Client: The target is profilin from Rhodosorus marinus, with the sequence: MGGKDPKLEKKLIAAASDWKRAVVFTEEKVLASNWEVQISDLKPFCTAFRDRDATIAAGFDLQADHFDVNRWHDDYSPMLANGRRGDALSGEGIALAKMGTTFVLVTFTYPVVSALAMSQLRDFCRAEFSS

The starting minibinder is: SLEDKGYSEEEAAEARKIAKKIYPRIEELEFQGDIEKLKKILEEIKNSRGSLMKQLRKNIKAILKSNEQ

Folding the sequences together gives this model.
């Protein structure tokens, strides 16, 4: 068990069939995860949506992996940002969602495309964290 | 060796080759918003067998659905 909410973690793992890494977190703690990750690895993502241009310029750093950020949607809920590292076939995509005080971060690799991963992430957030 | 009924290792190898060619094209066309070329690729692989081709069709269908609103 990677988080403090085993029911949510079961749902995350079930939703993650097309994702490589997946984590649900708040500013204070990891709630669910499918890999070894600490809240200290994730705190920089908690401020990502405060400043679009700063975040795009800096990119995302997940543990040892740096991703360029190249898509941004902050005009509806969840807010979404998406990036990539490496080339198309051997690289990895990343997507971050913010819904209220809850964040979901996922990565994905070939043969999953960003549009599919993003739509699945949006659906997961709306299913689990909306009123 | 013995594959699934009607699905050879040669067919699987060809599917992997085709997928590596098509996948970056799907990402590129999605960025460009070229829906018509994406539909053409979907039509070209509509009868292709194997899990990798299934995933590529799933990818394209997700893009097409998001453009419908």
């Amino acid at each position: 068990m990677g988080g403090k909410d085993p029911k949510l973690e079961k749902k995350l793992i079930a939703a993650a069939s097309d994702w490589k890494r997946a984590v649900v977190f708040t500013e204070e703690k990891v709630l669910a995860s499918n890999w070894e990750v600490q809240i200290s690895d994730l705190k920089p993502f908690c401020t990502a949506f405060r400043d679009r241009d700063a975040t795009i310029a800096a990119g995302f750093d997940l543990q040892a992996d740096h991703f360029d950020v190249n898509r941004w949607h902050d005009d509806y809920s969840p807010m979404l940002a998406n990036g990539r590292r490496g080339d198309a076939l051997s690289g990895e995509g990343i997507a971050l969602a913010k819904m209220g005080t809850t964040f979901v971060l996922v990565t994905f690799t070939y043969p999953v495309v960003s549009a599919l991963a993003m739509s699945q992430l949006r659906d997961f957030c709306r299913a689990e964290f909306s009123s | 060796s013995l594959e699934d009924k009607g699905y050879s290792e040669e067919e699987a190898a060809e599917a992997r080759k085709i997928a590596k060619k098509i996948y970056p094209r799907i990402e590129e066309l999605e960025f460009q918003g070229d829906i018509e070329k994406l539909k053409k690729i979907l039509e070209e692989i509509k009868n292709s067998r194997g899990s990798l081709m299934k995933q590529l069709r799933k990818n394209i269908k997700a893009i097409l659905k998001s453009n419908e609103q």

Consultant: Every structure and binding outcome here comes from computation rather than measurement.

Client: What does Lys20Met/Leu56Ile do to the binder?

Consultant: It is predicted to weaken binding sharply. In the starting design, Lys20 in the first helix rests against the target's Leu89, and Leu56 in the third grazes the target's Pro111. The mutant cannot be placed reliably on profilin, so neither edit can be singled out. The starting design remains the incumbent.

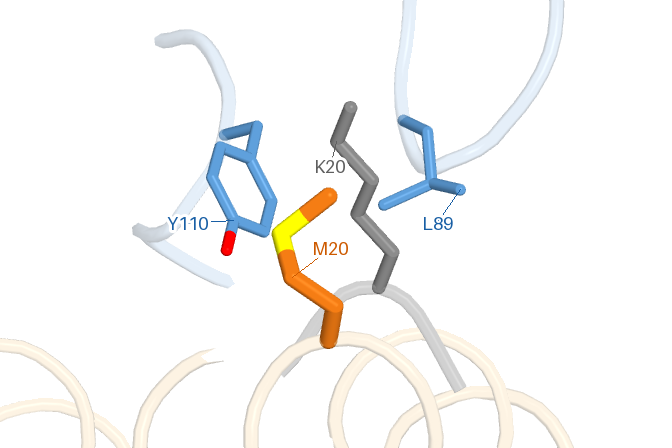
The Lys20Met edit near target Leu89 and Tyr110, with the old side chain gray, the new one orange and target residues blue. These views use one predicted model apiece and draw its polar contacts as dashes; the description keeps to bonds found in a majority of the models.

Client: What about Pro24Leu?

Consultant: That is predicted to strengthen binding. Pro24, in the first helix, only brushes the target's Ala88 and Leu89, whereas leucine settles against Leu89. A better hydrophobic contact and the removal of a helix-straining proline probably outweigh the lost contacts of binder Tyr23 with target Val112 and binder Glu27 with target Val113. This mutant becomes the incumbent.

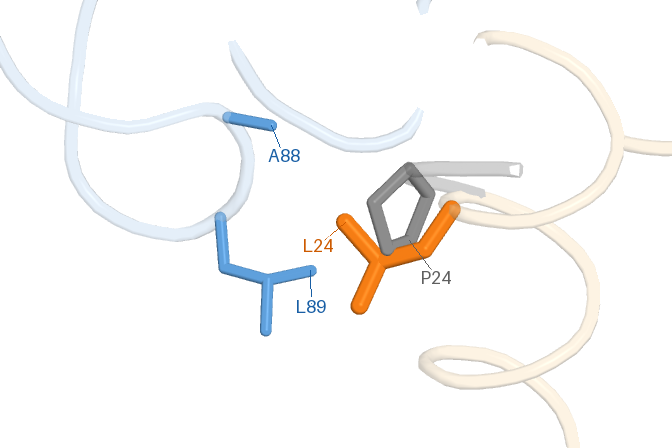
Pro24Leu beside target Ala88 and Leu89.

Client: And Gln55Asn, in the third helix?

Consultant: Predicted binding weakens. Either amide lies against the target's Pro111, and the binder's Asn59 even gains contact with target Val112, so the contacts don't explain it. Asparagine's poorer fit to helices may matter. Gln55 stays.

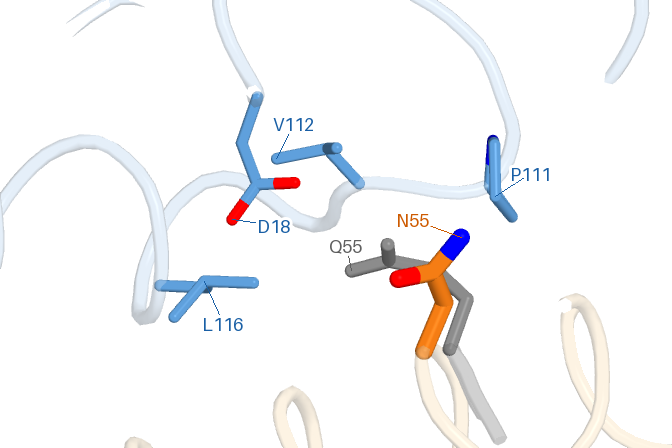
Gln55Asn with target Asp18, Pro111, Val112 and Leu116.

Client: How does Tyr23His fare?

Consultant: Binding is predicted to stay about the same. Tyr23, in the first helix, touches the target's Ala88, Leu89, Tyr110, Pro111 and Val113, and hydrogen-bonds to the Val112 backbone. Histidine keeps only Tyr110 and Pro111, and the binder's Lys20 and Leu52 lose contacts too. New contacts from binder Ala62 and Ile63 to target Ala115 and Val113 may compensate. The incumbent keeps its tyrosine.

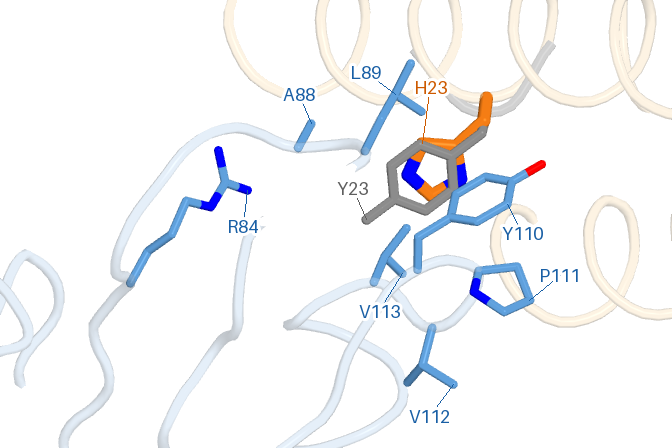
Tyr23His among target Arg84, Ala88, Leu89 and Tyr110 through Val113.

Client: What happens with Lys58Arg/Asn59Met?

Consultant: The pair is predicted to weaken binding greatly. In the incumbent's third helix, Lys58 forms a salt bridge with the target's Asp18 and leans on Leu116, while Asn59 hydrogen-bonds to the backbone of target Pro111 and Val113. Methionine's side chain cannot replace those bonds, but the mutant has no trustworthy modelled position and Arg58 may also contribute. Neither edit is kept.

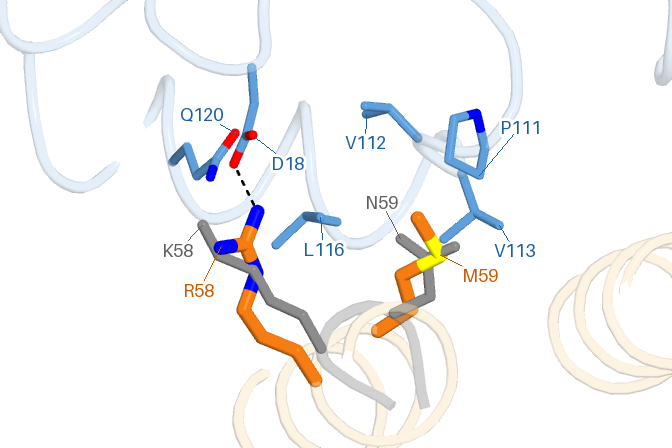
Lys58Arg/Asn59Met with target Asp18, Pro111, Val112, Val113, Leu116 and Gln120.

Client: What does Ile63Leu do?

Consultant: A large loss of binding is predicted. Ile63, in the third helix, skims the target's Val113 and Ala115, while leucine presses against Ala115 and Leu116. Despite some gains elsewhere, binder Lys58 loses target Asp18 and Leu116, and binder Lys20 loses its backbone hydrogen bond to target Tyr110. Leucine's different branching may seat the binder less favorably, so Ile63 stays.

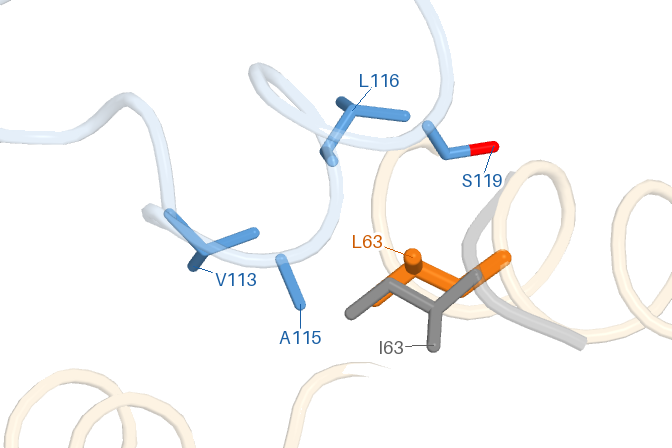
Ile63Leu near target Val113, Ala115, Leu116 and Ser119, with the old binder overlaid on the new pose.

Client: And its neighbor, with Ala62Met?

Consultant: This is predicted to weaken binding. Alanine already meets the target's Leu116. Methionine does too and reaches on to Ser119, but the binder's Lys58 comes away from Leu116. Although other contacts appear, the longer side chain may crowd a spot that alanine fills adequately. The incumbent stands.

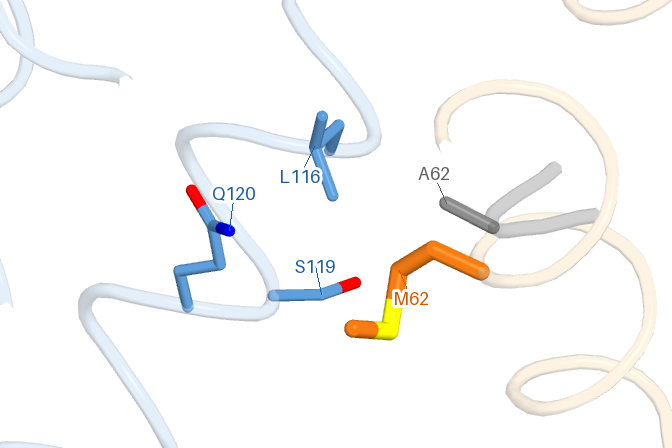
Ala62Met facing target Leu116, Ser119 and Gln120.

Client: What about Tyr23Gln?

Consultant: Here the prediction is weaker binding. Glutamine touches the target's Tyr110 and hydrogen-bonds to the Pro111 backbone, giving up the rest of tyrosine's broad footprint. The changes elsewhere match those with histidine, which held level, so a flat aromatic ring seems to be what suits this patch. Tyr23 is retained.

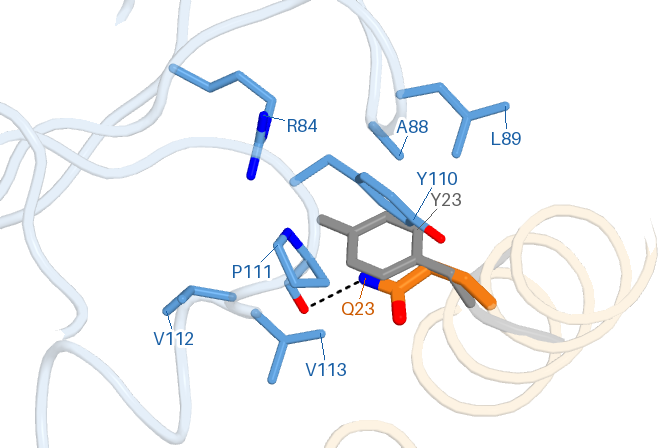
Tyr23Gln with target Arg84, Ala88, Leu89 and Tyr110 through Val113.

Client: How does Arg16Leu turn out?

Consultant: It is predicted to weaken binding severely. Both side chains, in the first helix, make only glancing contact with the target's Tyr110. Binder Leu52 loses Tyr110 and binder Ile63 gains target Val113, which hardly explains so large a drop. Arginine may help through its charge or by supporting the binder's fold, and it stays.

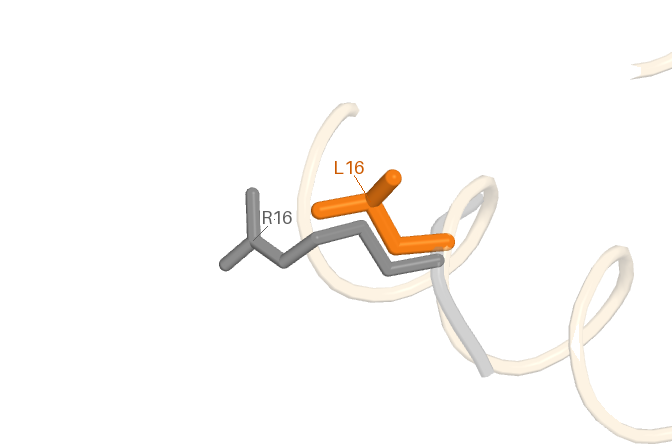
Arg16Leu, with no target residue close enough to be drawn.

Client: And Leu24Met?

Consultant: Methionine is predicted to weaken binding. It lies against the target's Leu89 just as leucine does, and binder Glu27 regains target Val113, so no lost contact accounts for it. Leucine may simply offer a firmer hydrophobic fit than flexible methionine or short proline. Leu24 remains.

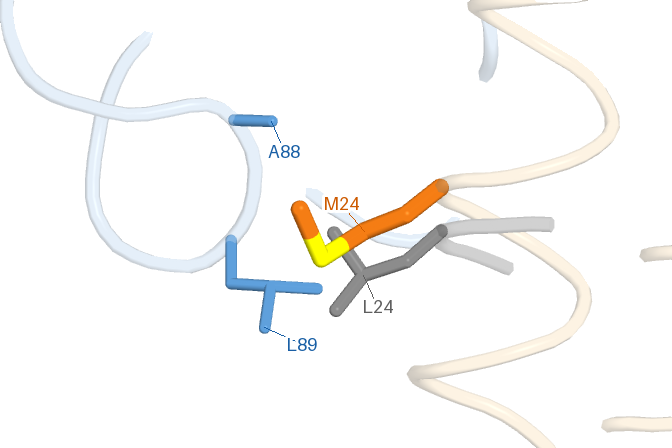
Leu24Met next to target Ala88 and Leu89.

Client: What comes of Leu52His/Gln55Lys?

Consultant: Predicted binding falls steeply. In the third helix, His52 keeps leucine's contacts with the target's Tyr110 and Pro111 and adds a hydrogen bond to Tyr110. Lys55 keeps glutamine's contact with Pro111, reaches target Val112 and forms a salt bridge with target Asp18. Added contacts don't explain a loss, though burying polar groups against a largely hydrophobic loop could cost more than the bonds repay. The edits can't be separated, and both are dropped.

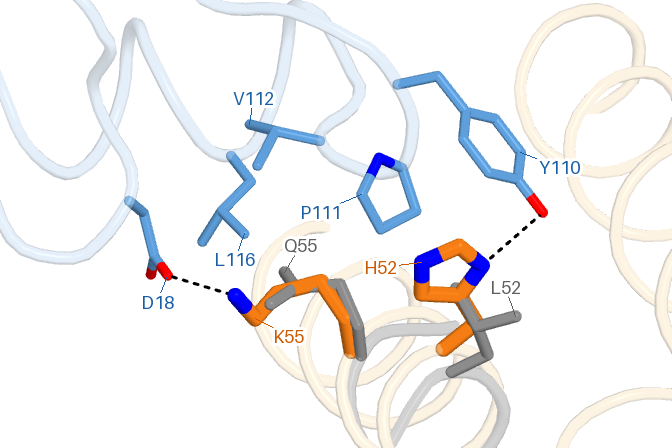
Leu52His/Gln55Lys with target Asp18, Tyr110, Pro111, Val112 and Leu116.

Client: What about Leu24Lys/Lys58Glu?

Consultant: Together they are predicted to weaken binding drastically, leaving no dependable model of the complex. Lys24 puts a charge where leucine met the target's Leu89, and Glu58 puts an acid where lysine paired with the target's Asp18. Either could be harmful, and the incumbent is unchanged.

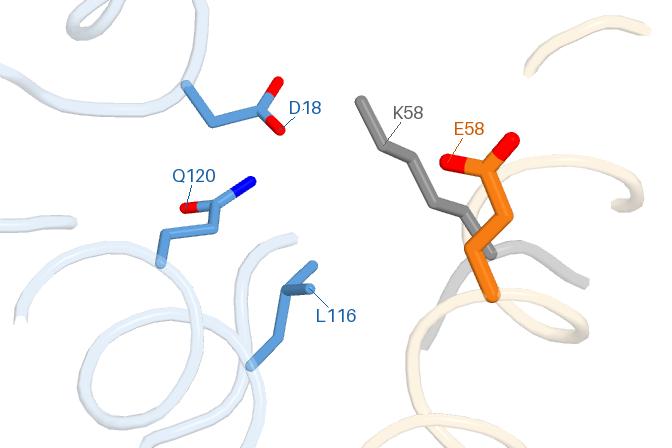
The Lys58Glu edit near target Asp18, Leu116 and Gln120.

Client: And Lys58Glu by itself?

Consultant: Alone, it is also predicted to weaken binding greatly. The salt bridge to the target's Asp18 disappears, contact with Leu116 becomes marginal, and binder Lys20 loses its backbone hydrogen bond to target Tyr110. Repulsion between the acids is a likely cause. This edit could account for the previous result, so the effect of Lys24 remains unknown. Lys58 stays.

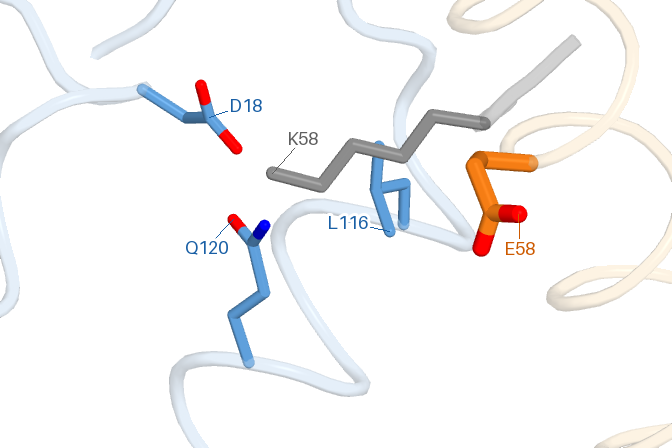
Lys58Glu with target Asp18, Leu116 and Gln120.

Client: How does Lys20Tyr do?

Consultant: Much weaker binding is predicted. Tyrosine keeps lysine's contacts with the target's Leu89 and Tyr110, including the backbone hydrogen bond, and adds Ala88. However, binder Leu24 loses Leu89 and binder Leu52 loses Tyr110. The ring may displace useful neighbors, or the positive charge may matter, as the earlier mutant containing Met20 also lacked it. Lysine is kept.

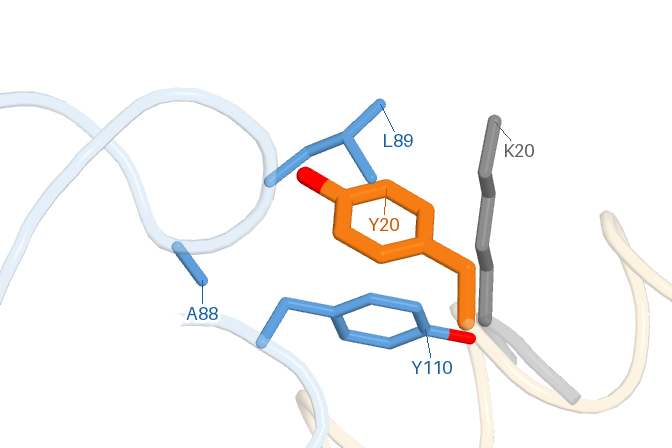
Lys20Tyr against target Ala88, Leu89 and Tyr110.

Client: What does Ile26Val give?

Consultant: It is predicted to weaken binding by a wide margin. Either residue, in the first helix, only just reaches the target's Val113. Binder Lys20 loses its backbone hydrogen bond to target Tyr110, while contacts with target Val113 and Ala115 appear elsewhere, so the explanation is unclear. Valine may leave this spot underfilled. The incumbent holds.

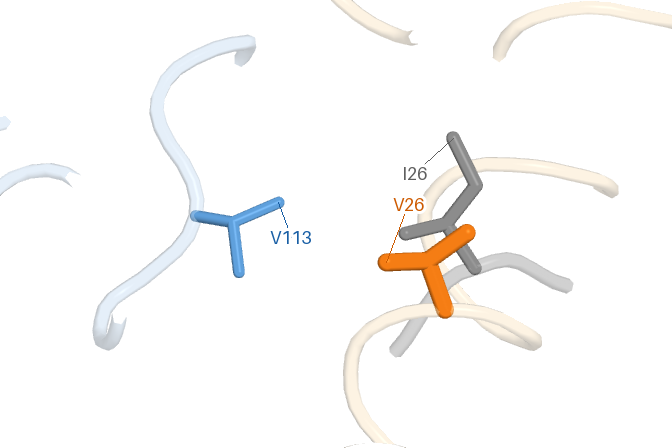
Ile26Val near target Val113.

Client: And Glu30Asp, in the loop after the first helix?

Consultant: Predicted binding is essentially unchanged. Glutamate sits loosely by the target's Arg71, Ser114 and Ala115, whereas aspartate forms a salt bridge with Arg71, and a few hydrophobic contacts appear elsewhere. An exposed salt bridge often yields little, because water already satisfies both charges. The incumbent keeps Glu30.

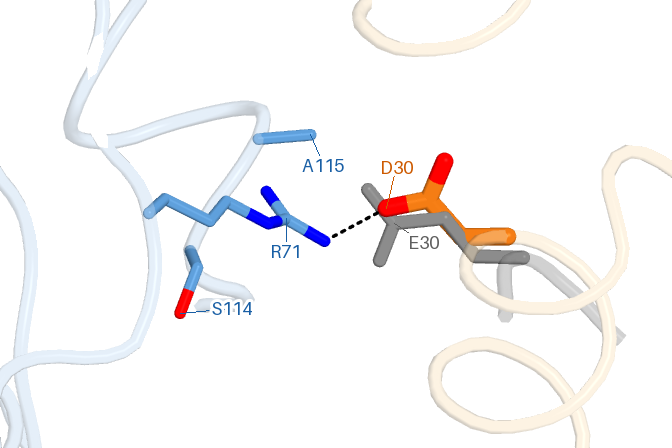
Glu30Asp with target Arg71, Ser114 and Ala115.

Client: What about Ile26Leu?

Consultant: This edit is predicted to strengthen binding. Leucine makes real contact with the target's Val113, which isoleucine and valine only graze, so its shape seems to fill the spot better. The binder also shifts: its Tyr23 gains target Val112, and its Glu27 gains target Val113 and a backbone hydrogen bond to Arg71.

In exchange, binder Lys20 loses its bond to target Tyr110, and binder Lys58 leaves target Asp18 and Leu116. That salt bridge is evidently dispensable in this arrangement. This mutant is the new incumbent.

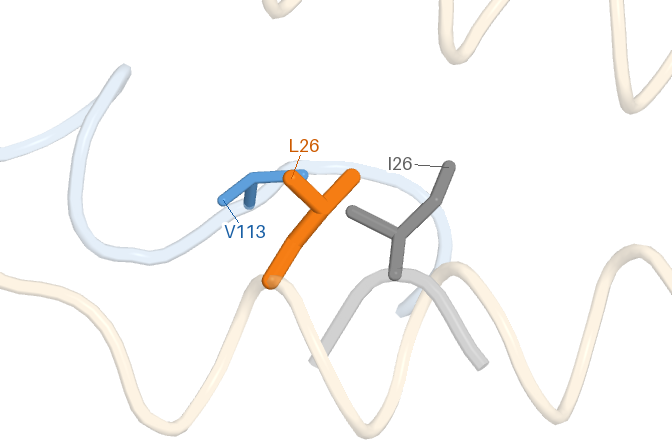
Ile26Leu beside target Val113.

Client: How does Glu30Asp/Asn59Thr compare with it?

Consultant: The pair is predicted to strengthen binding. In the shifted incumbent, Glu30 has a salt bridge with the target's Arg71 and a hydrogen bond to His73, and aspartate keeps only the latter. Thr59 gives up asparagine's hydrogen bond to the target's Val113 backbone but still nestles against Val113 and Leu116. Binder Tyr23 gains a hydrogen bond to the target's Ala88 backbone.

Threonine's methyl group may suit that hydrophobic surface. Glu30Asp was neutral earlier, but that was before the shift, so neither edit can take sole credit. Both are carried forward.

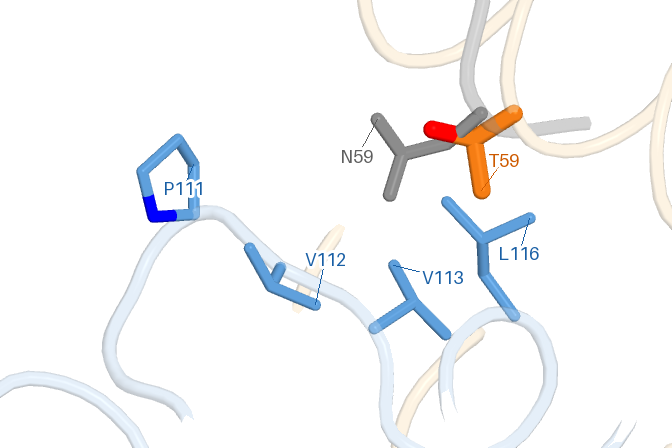
The Asn59Thr edit with target Pro111, Val112, Val113 and Leu116.

Client: Which design comes out best overall?

Consultant: That one, which is Pro24Leu/Ile26Leu/Glu30Asp/Asn59Thr relative to the start. It is predicted to bind far more strongly than the starting design, and its interface is modelled with confidence. Its sequence is: SLEDKGYSEEEAAEARKIAKKIYLRLEELDFQGDIEKLKKILEEIKNSRGSLMKQLRKTIKAILKSNEQ

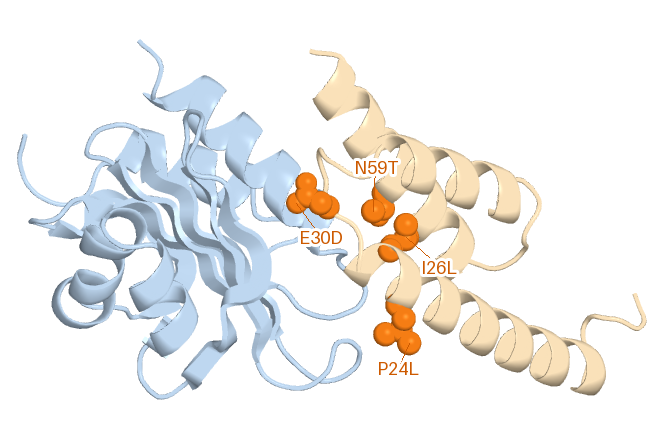
The whole final complex, with the target pale blue, the binder pale orange and side chains that differ from the start as orange spheres.

Client: What does this target want from a binder?

Consultant: The predictions favor well-fitted hydrophobic cover for the target's Ala88 and Leu89 and its stretch from Tyr110 to Leu116. On the binder, that means an aromatic ring at 23, with tyrosine also bonding to the target backbone, and leucines at 24 and 26 against target Leu89 and Val113. Binder Leu52 covers target Pro111, while compact Thr59 and Ile63 share target Val113, Ala115 and Leu116.

Around this core in the final model, binder Phe31 lies against target Leu80, Ala115, Met118, Ser119 and Arg122. Binder Glu27, Asp30 and Gln32 hydrogen-bond to target Ser114, His73 and Tyr76, respectively, and binder Ser66 and Asn67 to target Arg122. Of these positions, only 30 was varied, and either acid seems acceptable there.

The predictions also favor keeping the binder's Arg16, Lys20, Gln55 and a small Ala62. They argue against an acid at 58 near target Asp18, tyrosine at 20, glutamine at 23, proline or methionine at 24, valine at 26 and leucine at 63. Extra contacts alone are a poor guide, since several mutants gain them and are still predicted to bind more weakly.